Designing a nanobody against ferrous iron transport protein A

The target is ferrous iron transport protein A from an unclassified member of the Deltaproteobacteria, or possibly one domain of it. Its site combines strands, including Gly26 to Val30 and Ala53 to Arg55, with neighboring loops and the chain ends.

Target sequence: MMKYTPLPTPTVTSNEPIELSSLSVGDAAVITSVIQDSTMRRLQALGFVPGTAIRVIRRAPLGDPTEYELRGTRISLRKNEARRIRIQLSA

The binder is a 122-residue nanobody, numbered sequentially along the chain and not by an antibody scheme.

Starting design: QVQLQESGGGLVQAGGSLRLSCAASGTIDSSSNMGWYRQAPGKERELVAGILISGIASYADSVKGRFTISRDNAKNTVYLQMNSLKPEDTAVYYCAVRTFTEGTEIVEYLYWGQGTQVTVSS

Predicted complex (target, then binder):
């Protein structure tokens, strides 16, 4: 029989904005901002803009790239691309 | 629809501890984010702590090291363990849950509890 523990999840403390790249498969979040750089225009065209809901679908066997779902489609990003995107961690 | 029921608030002396619980009921997808906010009289509602379905958590600077958020995914319940309480922690504490629908077109919804009073006397 599986015992239930009221505090089963380890805790990570941070006050900094959370990068999309730090989320685990199965996590979902809302994008809060995208760091401005030369690739920002491309990411915006793909739907990576504030207010968009996103889900982490899978990570490639070597840990990169990661496939995300947003706006009815799936898009893979490399870690250096995903780190430019900030998400809302809390509800 | 999601309904939230907070519990565990009350009156406690400075240095004491309380544990808040919030049970979420209704239709909740496996991808949900839970959190606690608080509002003191005359102040804006502020984020206290948040936690992803994976267990990744974040805290306001004012509570780091004293408060611990956790969740039980089987019960759809989020907890806030509050230790070393200070009078400045006095507020109404609100549970919040953000849900994300399954499928290719993700829709997010935000739900709030009614709040539970925490009062820390000096």
């Amino acid at each position: 029989m599986m015992k239930y523990t009221p505090l089963p999840t380890p805790t990570v403390t941070s006050n900094e904005p959370i990068e999309l790249s730090s989320l685990s498969v199965g996590d979902a979040a809302v994008i809060t901002s995208v760091i401005q750089d030369s690739t920002m225009r491309r990411l915006q065209a793909l739907g990576f803009v504030p207010g968009t809901a996103i889900r982490v679908i899978r990570r490639a066997p070597l840990g990169d790239p990661t496939e995300y779902e947003l706006r009815g489609t799936r898009i893979s990003l490399r870690k250096n691309e995903a780190r430019r995107i900030r998400i809302q961690l809390s509800a | 629809q999601v309904q939230l029921q907070e519990s565990g608030g009350g009156l406690v002396q400075a240095g004491g501890s309380l544990r808040l619980s919030c049970a979420a009921s209704g239709t909740i997808d496996s991808s949900s984010n839970m959190g606690w906010y608080r509002q003191a009289p005359g102040k804006e509602r502020e984020l206290v702590a948040g936690i992803l379905i994976s267990g990744i958590a974040s805290y306001a600077d004012s509570v780091k090291g004293r408060f611990t958020i956790s969740r039980d995914n089987a019960k759809n319940t989020v907890y806030l363990q509050m230790n070393s309480l200070k009078p400045e922690d006095t507020a109404v504490y609100y549970c919040a849950v953000r849900t994300f629908t399954e499928g290719t077109e993700i829709v997010e919804y935000l739900y709030w509890g009614q709040g539970t009073q925490v009062t820390v006397s000096s």

Every structure here, and every gain, loss or tie, is computed rather than measured. Each step changes the parent sequence, the best design so far, and is compared with it.

What happens when we make Ser58Thr in CDR2 and Ile106Thr in CDR3? Predicted binding is about the same, so the parent sequence stays. Binder position 58 touches the target's Leu89 either way. Ile106 lies against the target's Ala53, Ile54 and Arg55, whereas threonine hydrogen bonds to Arg55 and Glu69. The polar gains may roughly offset the lost packing.

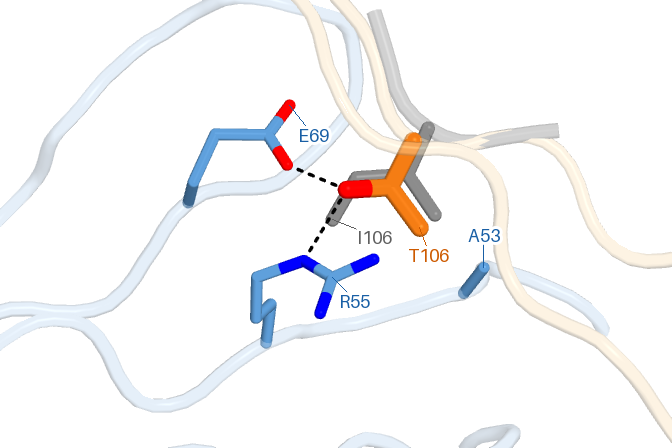
Ile106Thr near the target's Ala53, Arg55 and Glu69, with the old binder overlaid on the new pose; close-ups show old side chains gray, new ones orange and target residues blue. Each close-up shows one of several predicted models, with close polar atoms joined by dashes; some don't hold up in repeat predictions, and the text doesn't count them.

What about Ile106Val with Glu108Asp, which shortens both CDR3 side chains? The variant is an equally good predicted binder, or nearly so, and is not adopted. Valine keeps the target's Ala53 and Arg55 and exchanges Ile54 for Glu69. Aspartate keeps its charge and its contact with the target's Val30, and adds Ala53. Much the same surface remains covered.

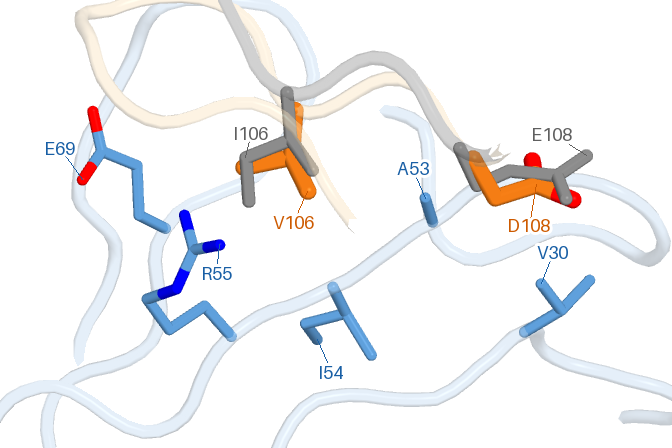
Ile106Val and Glu108Asp beside the target's Val30, Ala53, Arg55 and Glu69, old binder overlaid on the new pose.

How does CDR2 take Gly50Ser and Ile56Phe? Predicted binding hardly moves, and the parent sequence stands. Binder position 50 only grazes the target's Leu89 before and after. Ile56 rests on the target's Leu23 and Leu89, while the phenyl ring meets Ile18, Ser22 and Leu89, apparently exchanging one largely nonpolar patch for another.

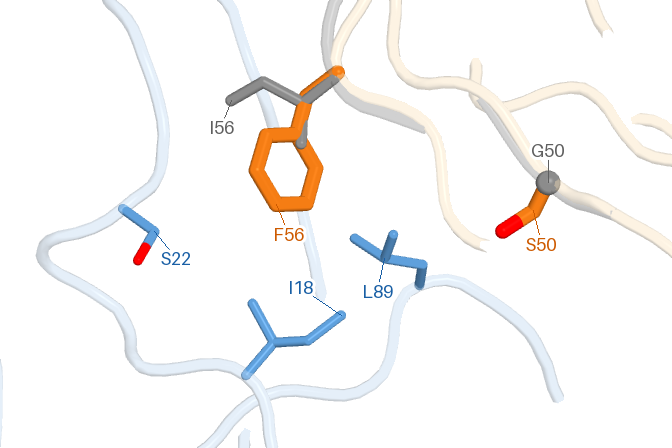
Ile56Phe and Gly50Ser with the target's Ile18, Ser22 and Leu89, old binder overlaid on the new pose.

Suppose we pair Ile56Glu with Leu110Phe in CDR3? This is a far poorer predicted binder, with no reliable placement on the target. In the parent sequence, Ile56 covers the target's Leu23 and Leu89, and Leu110 touches its Ala91. A carboxylate between leucines would be costly to strip of water, though the bulkier ring at 110 could also be responsible.

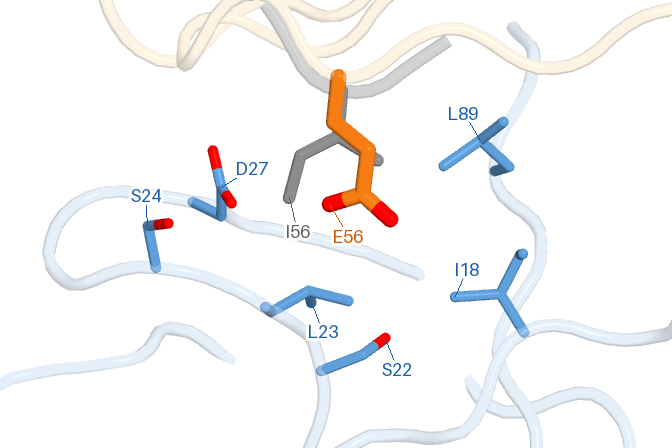
Ile56Glu, overlaid on the earlier pose, near the target's Leu23 and Leu89.

And if Ile56Phe comes with Ser54Asn? The result is a much poorer predicted binder whose position is uncertain. The binder's Ser54 hydrogen bonds to the target's Asp27 through both backbone and side chain, a geometry the longer asparagine may not reproduce. Phenylalanine at 56 was tolerated alongside Gly50Ser, so suspicion falls on the asparagine or on this particular pairing.

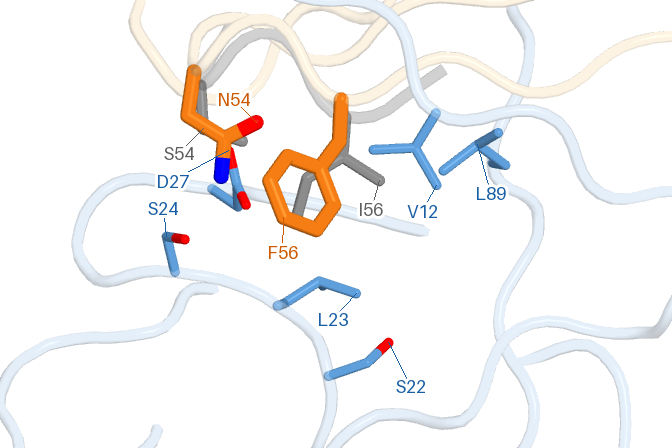
Ser54Asn and Ile56Phe, overlaid on the earlier pose, by the target's Leu23, Asp27 and Leu89.

What do Ser54Lys and Phe100Gln do? They give a far poorer predicted binder, without a dependable pose. Lysine might seem to suit the target's acidic Asp27, but it is much longer than the serine bonded there. In CDR3, Phe100 covers the target's Ala28, Ala29, Val30 and Ala53, small nonpolar residues to which a glutamine amide offers little. Either change could account for the loss.

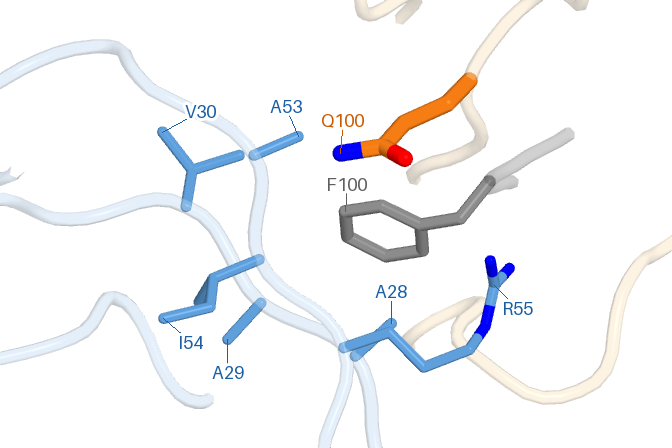
Phe100Gln, overlaid on the earlier pose, facing the target's Ala28, Ala29, Val30 and Ala53.

Where do Glu102Gly and Thr104Ala, both in CDR3, take us? To a better predicted binder, which becomes the parent sequence. Glu102 only brushes the target's Arg55, whereas the backbones of the binder's Gly102 and Gly103 now hydrogen bond to it, as bonds from its Ser31 and Thr101 lapse. Ala104 gives up threonine's contacts with the target's Glu69 but keeps the backbone bond to Gly72. The binder's Arg98 also gains a bond to the backbone of the target's Ala91. Glycine's flexibility may help the loop settle around Arg55, though the two changes cannot be separated.

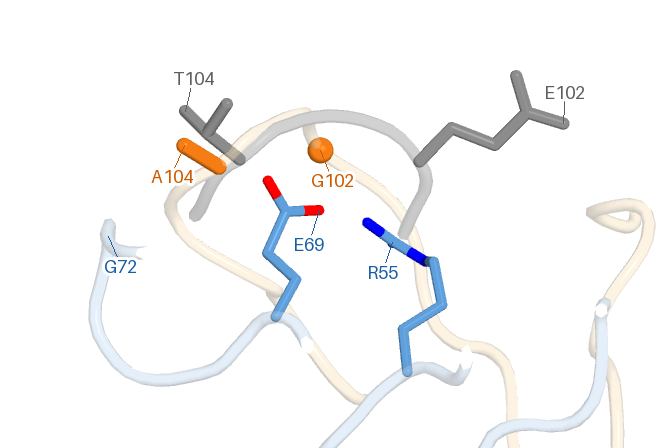
Glu102Gly and Thr104Ala with the target's Arg55, Glu69 and Gly72.

From there, how do Ala57Thr and Ile106Asp fare? The design is a far poorer predicted binder, and its pose shifts. In CDR2, position 57 remains at the fringe of the target's Leu89. Asp106 abandons the target's Ala53, Ile54 and Arg55 for Arg71, and the new backbone bonds to Arg55 disappear. A negative charge probably suits this partly nonpolar spot badly, especially with the target's Glu69 nearby.

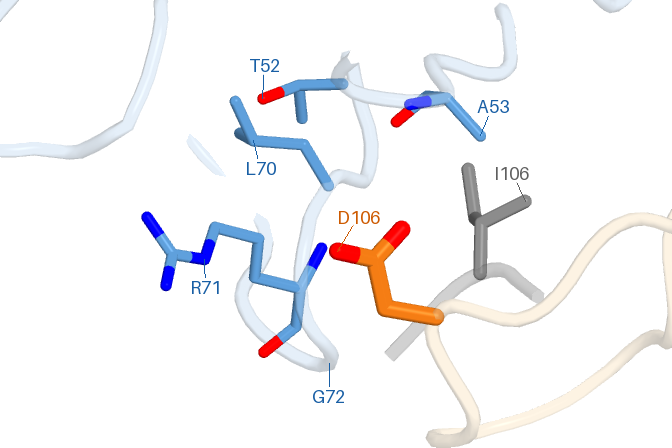
Ile106Asp near the target's Ala53, Arg71 and Gly72, old binder overlaid on the new pose.

What follows from Phe100Ala with Thr101Gly? A much poorer predicted binder, for which no trustworthy complex emerges. Thr101 has only a glancing contact with the target's Arg55, but Phe100 spreads over its Ala28, Ala29, Val30 and Ala53. A methyl group cannot cover that area, which is the likelier explanation, although another glycine may also loosen the loop.

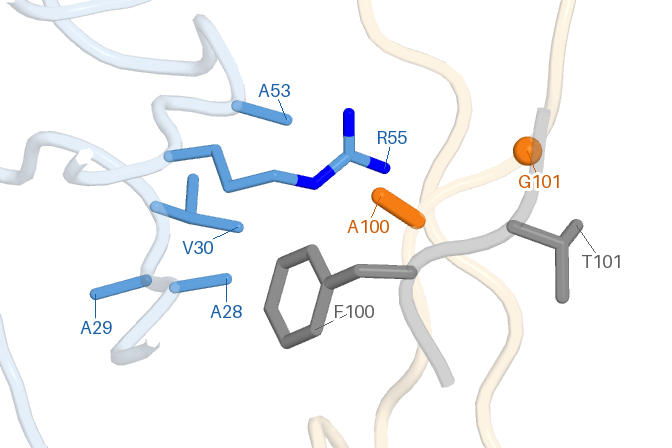
Phe100Ala and Thr101Gly, overlaid on the earlier pose, with the target's Ala28 to Val30, Ala53 and Arg55.

How does CDR3 respond to Arg98Ser and Ala104Tyr? This pair makes a better predicted binder and is carried forward. Ser98 loses arginine's bond to the target's Ala91 and scarcely reaches it. Tyr104 retains the backbone bond to the target's Gly72 and adds packing on Arg71, whose long side chain can support a ring. The pose shifts: the binder's Ser31 regains its bond to the target's Arg55 as Gly102 loses its own, and framework Tyr37 bonds to the backbone of the target's Ser90. The benefit could come from the ring, the repositioning or both.

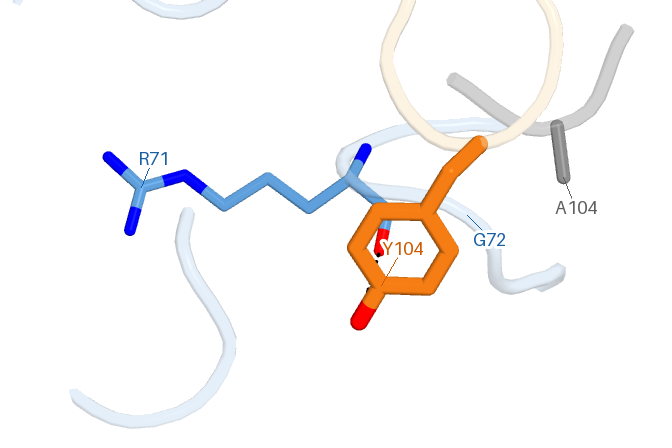
Ala104Tyr beside the target's Arg71 and Gly72, old binder overlaid on the new pose.

What if Ile106Val is now paired with Glu108Asn? We get a far poorer predicted binder. Ile106 in the parent sequence spans the target's Ala53, Ile54, Arg55 and Glu69, but valine reaches only Ala53. Asn108 stays on the target's Val30 and loses glutamate's hydrogen bond to Ser90. Valine was tolerated earlier with Asp108, so the neutral amide or the altered pose may make the difference.

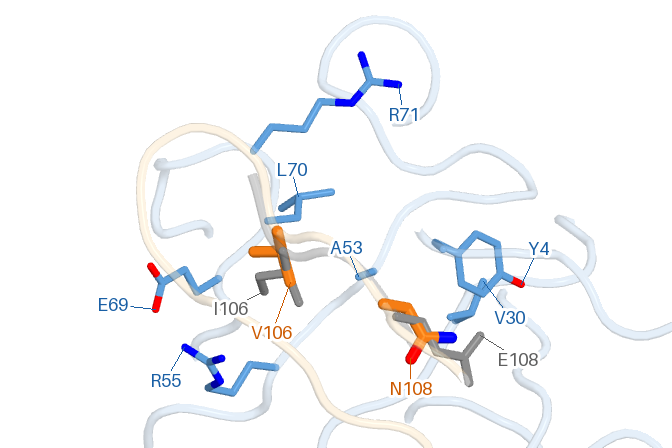
Ile106Val and Glu108Asn with the target's Val30, Ala53, Arg55 and Glu69.

What comes of Gly50Asp together with Ile106Thr? A much poorer predicted binder again, with no convincing docked position. Gly50 sits just within reach of the target's Leu89 and Ala91, so aspartate would add bulk and charge beside nonpolar groups. Threonine at 106 was acceptable in the opening step, which points toward Asp50, but threonine may also cover less of the target than isoleucine does in this pose.

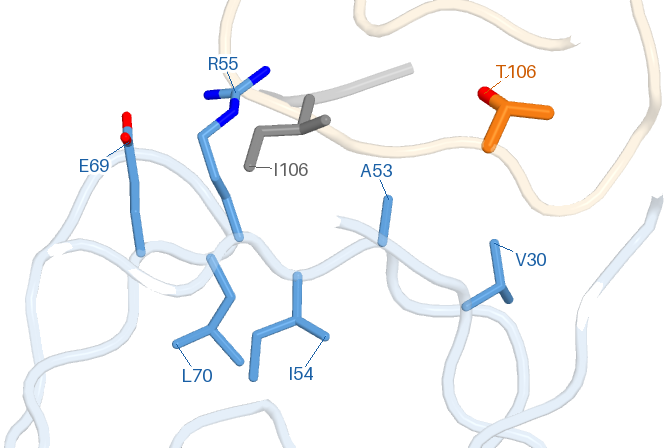
Ile106Thr, overlaid on the earlier pose, near the target's Ala53, Ile54, Arg55 and Glu69.

How about Ser54Phe and Leu110Arg? The variant is a far poorer predicted binder and cannot be placed with confidence. Phenylalanine has no hydroxyl to offer the target's Asp27 and needs much more room than serine. The binder's Leu110 now rests on the target's Pro8, a nonpolar ring that gives arginine no charged partner.

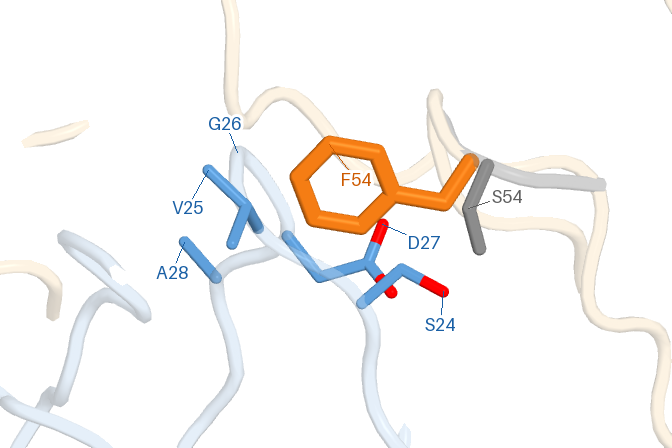
Ser54Phe, overlaid on the earlier pose, by the target's Ser24, Gly26 and Asp27.

And Ser54Thr with Leu110Met at the same positions? These too make a much poorer predicted binder. Thr54 preserves the hydrogen bonds to the target's Asp27 and adds contact with Ser24. Met110 leaves the target's Pro8 for Ser90 and Ala91. Losing Pro8 may matter, but the contacts do not explain so large a drop.

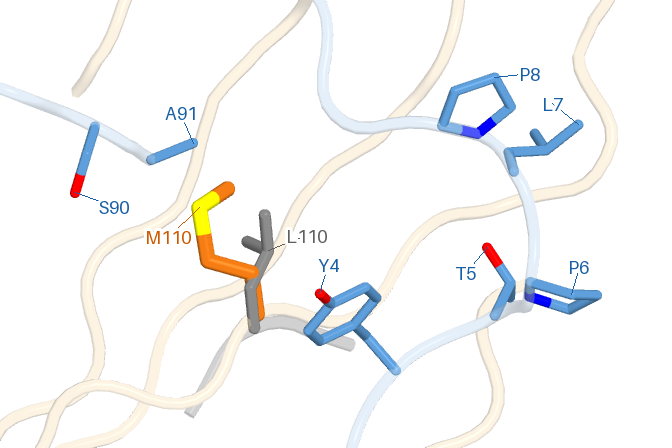
Leu110Met among the target's Leu7, Pro8, Ser90 and Ala91.

What is the effect of Ser58His and Leu110Tyr? The outcome is a far poorer predicted binder. His58 exchanges serine's hydrogen bond to the target's Asn15 for packing on Leu89, and Tyr110 trades the target's Pro8 for Leu7 and Ala91. The binder's Tyr37 also slips from the target's Ser90 to Ala91, suggesting that the larger side chains disturb how the framework sits.

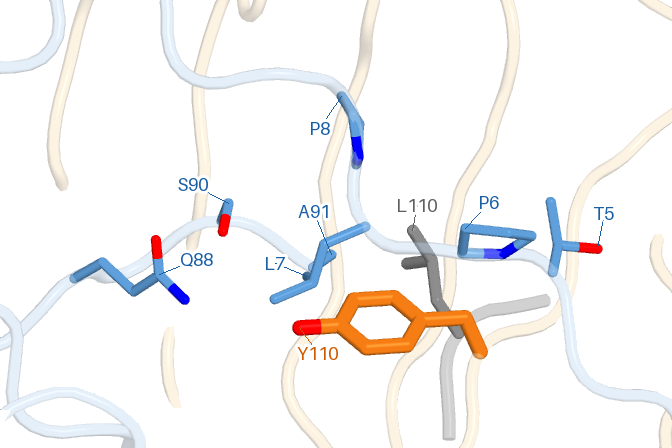
Leu110Tyr near the target's Leu7, Pro8 and Ala91.

What do we get from Leu52Val in CDR2 and Ile106Leu? A better predicted binder, which becomes the parent sequence. Val52 keeps the target's Asp27 and Leu89 but releases Leu23, which the binder's Ile56 picks up. Leu106 holds the target's Ala53, Ile54 and Arg55 and drops Glu69. The binder's Ser31 adds packing on Arg55, and its Asp61 on the target's Ser14. Both changed residues stay nonpolar, so a better fit of shapes is a plausible reason.

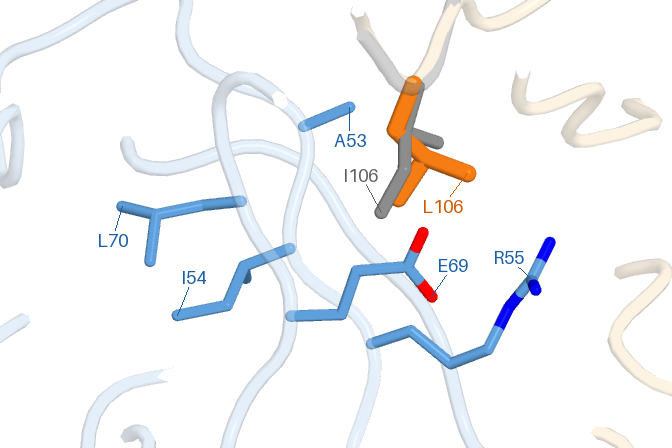
Ile106Leu with the target's Ala53, Ile54, Arg55 and Glu69.

This design is the best overall, a far better predicted binder than the start, with a confidently modelled interface. It carries Leu52Val, Arg98Ser, Glu102Gly, Ile106Leu and tyrosine in place of Thr104.

Final design: QVQLQESGGGLVQAGGSLRLSCAASGTIDSSSNMGWYRQAPGKERELVAGIVISGIASYADSVKGRFTISRDNAKNTVYLQMNSLKPEDTAVYYCAVSTFTGGYELVEYLYWGQGTQVTVSS

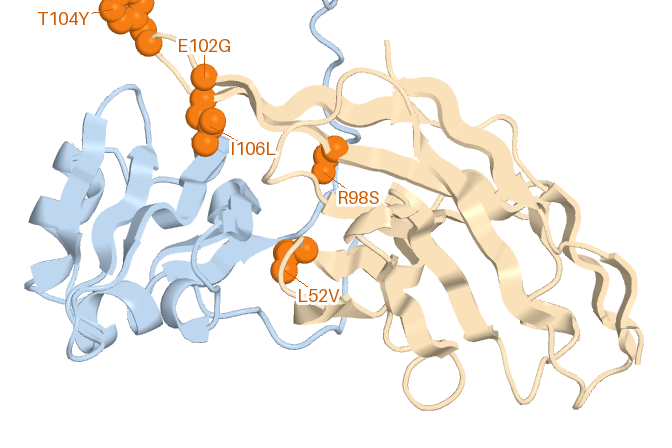
The final complex, target pale blue and binder pale orange, with side chains that differ from the start as orange spheres.

So what does this target want? Since the changes came in pairs, each preference is an inference. The predictions favor nonpolar cover for its strands: the binder's Phe100 over Ala28, Ala29 and Ala53, and Leu106 against Ala53, Ile54 and Arg55. In CDR2 they favor a small hydrogen-bonding Ser54 at the target's Asp27, with aliphatic Val52 and Ile56 on its Leu89 and Leu23. In CDR1, Ser31 and Asn33 bond to the target's backbone at Gly26 and Ala28.

Around this center, the predictions favor Tyr37 and Glu108 bonding to the target's Ser90, and Leu110 on its Leu7 and Pro8. Gly102, Ser98 and Tyr104 belong to the favored combination, although none directly contacts the target to any notable degree in the final model. They disfavor acidic residues at binder positions 50, 56 and 106, loss of the ring at 100, and every replacement tried for Ser54 or Leu110.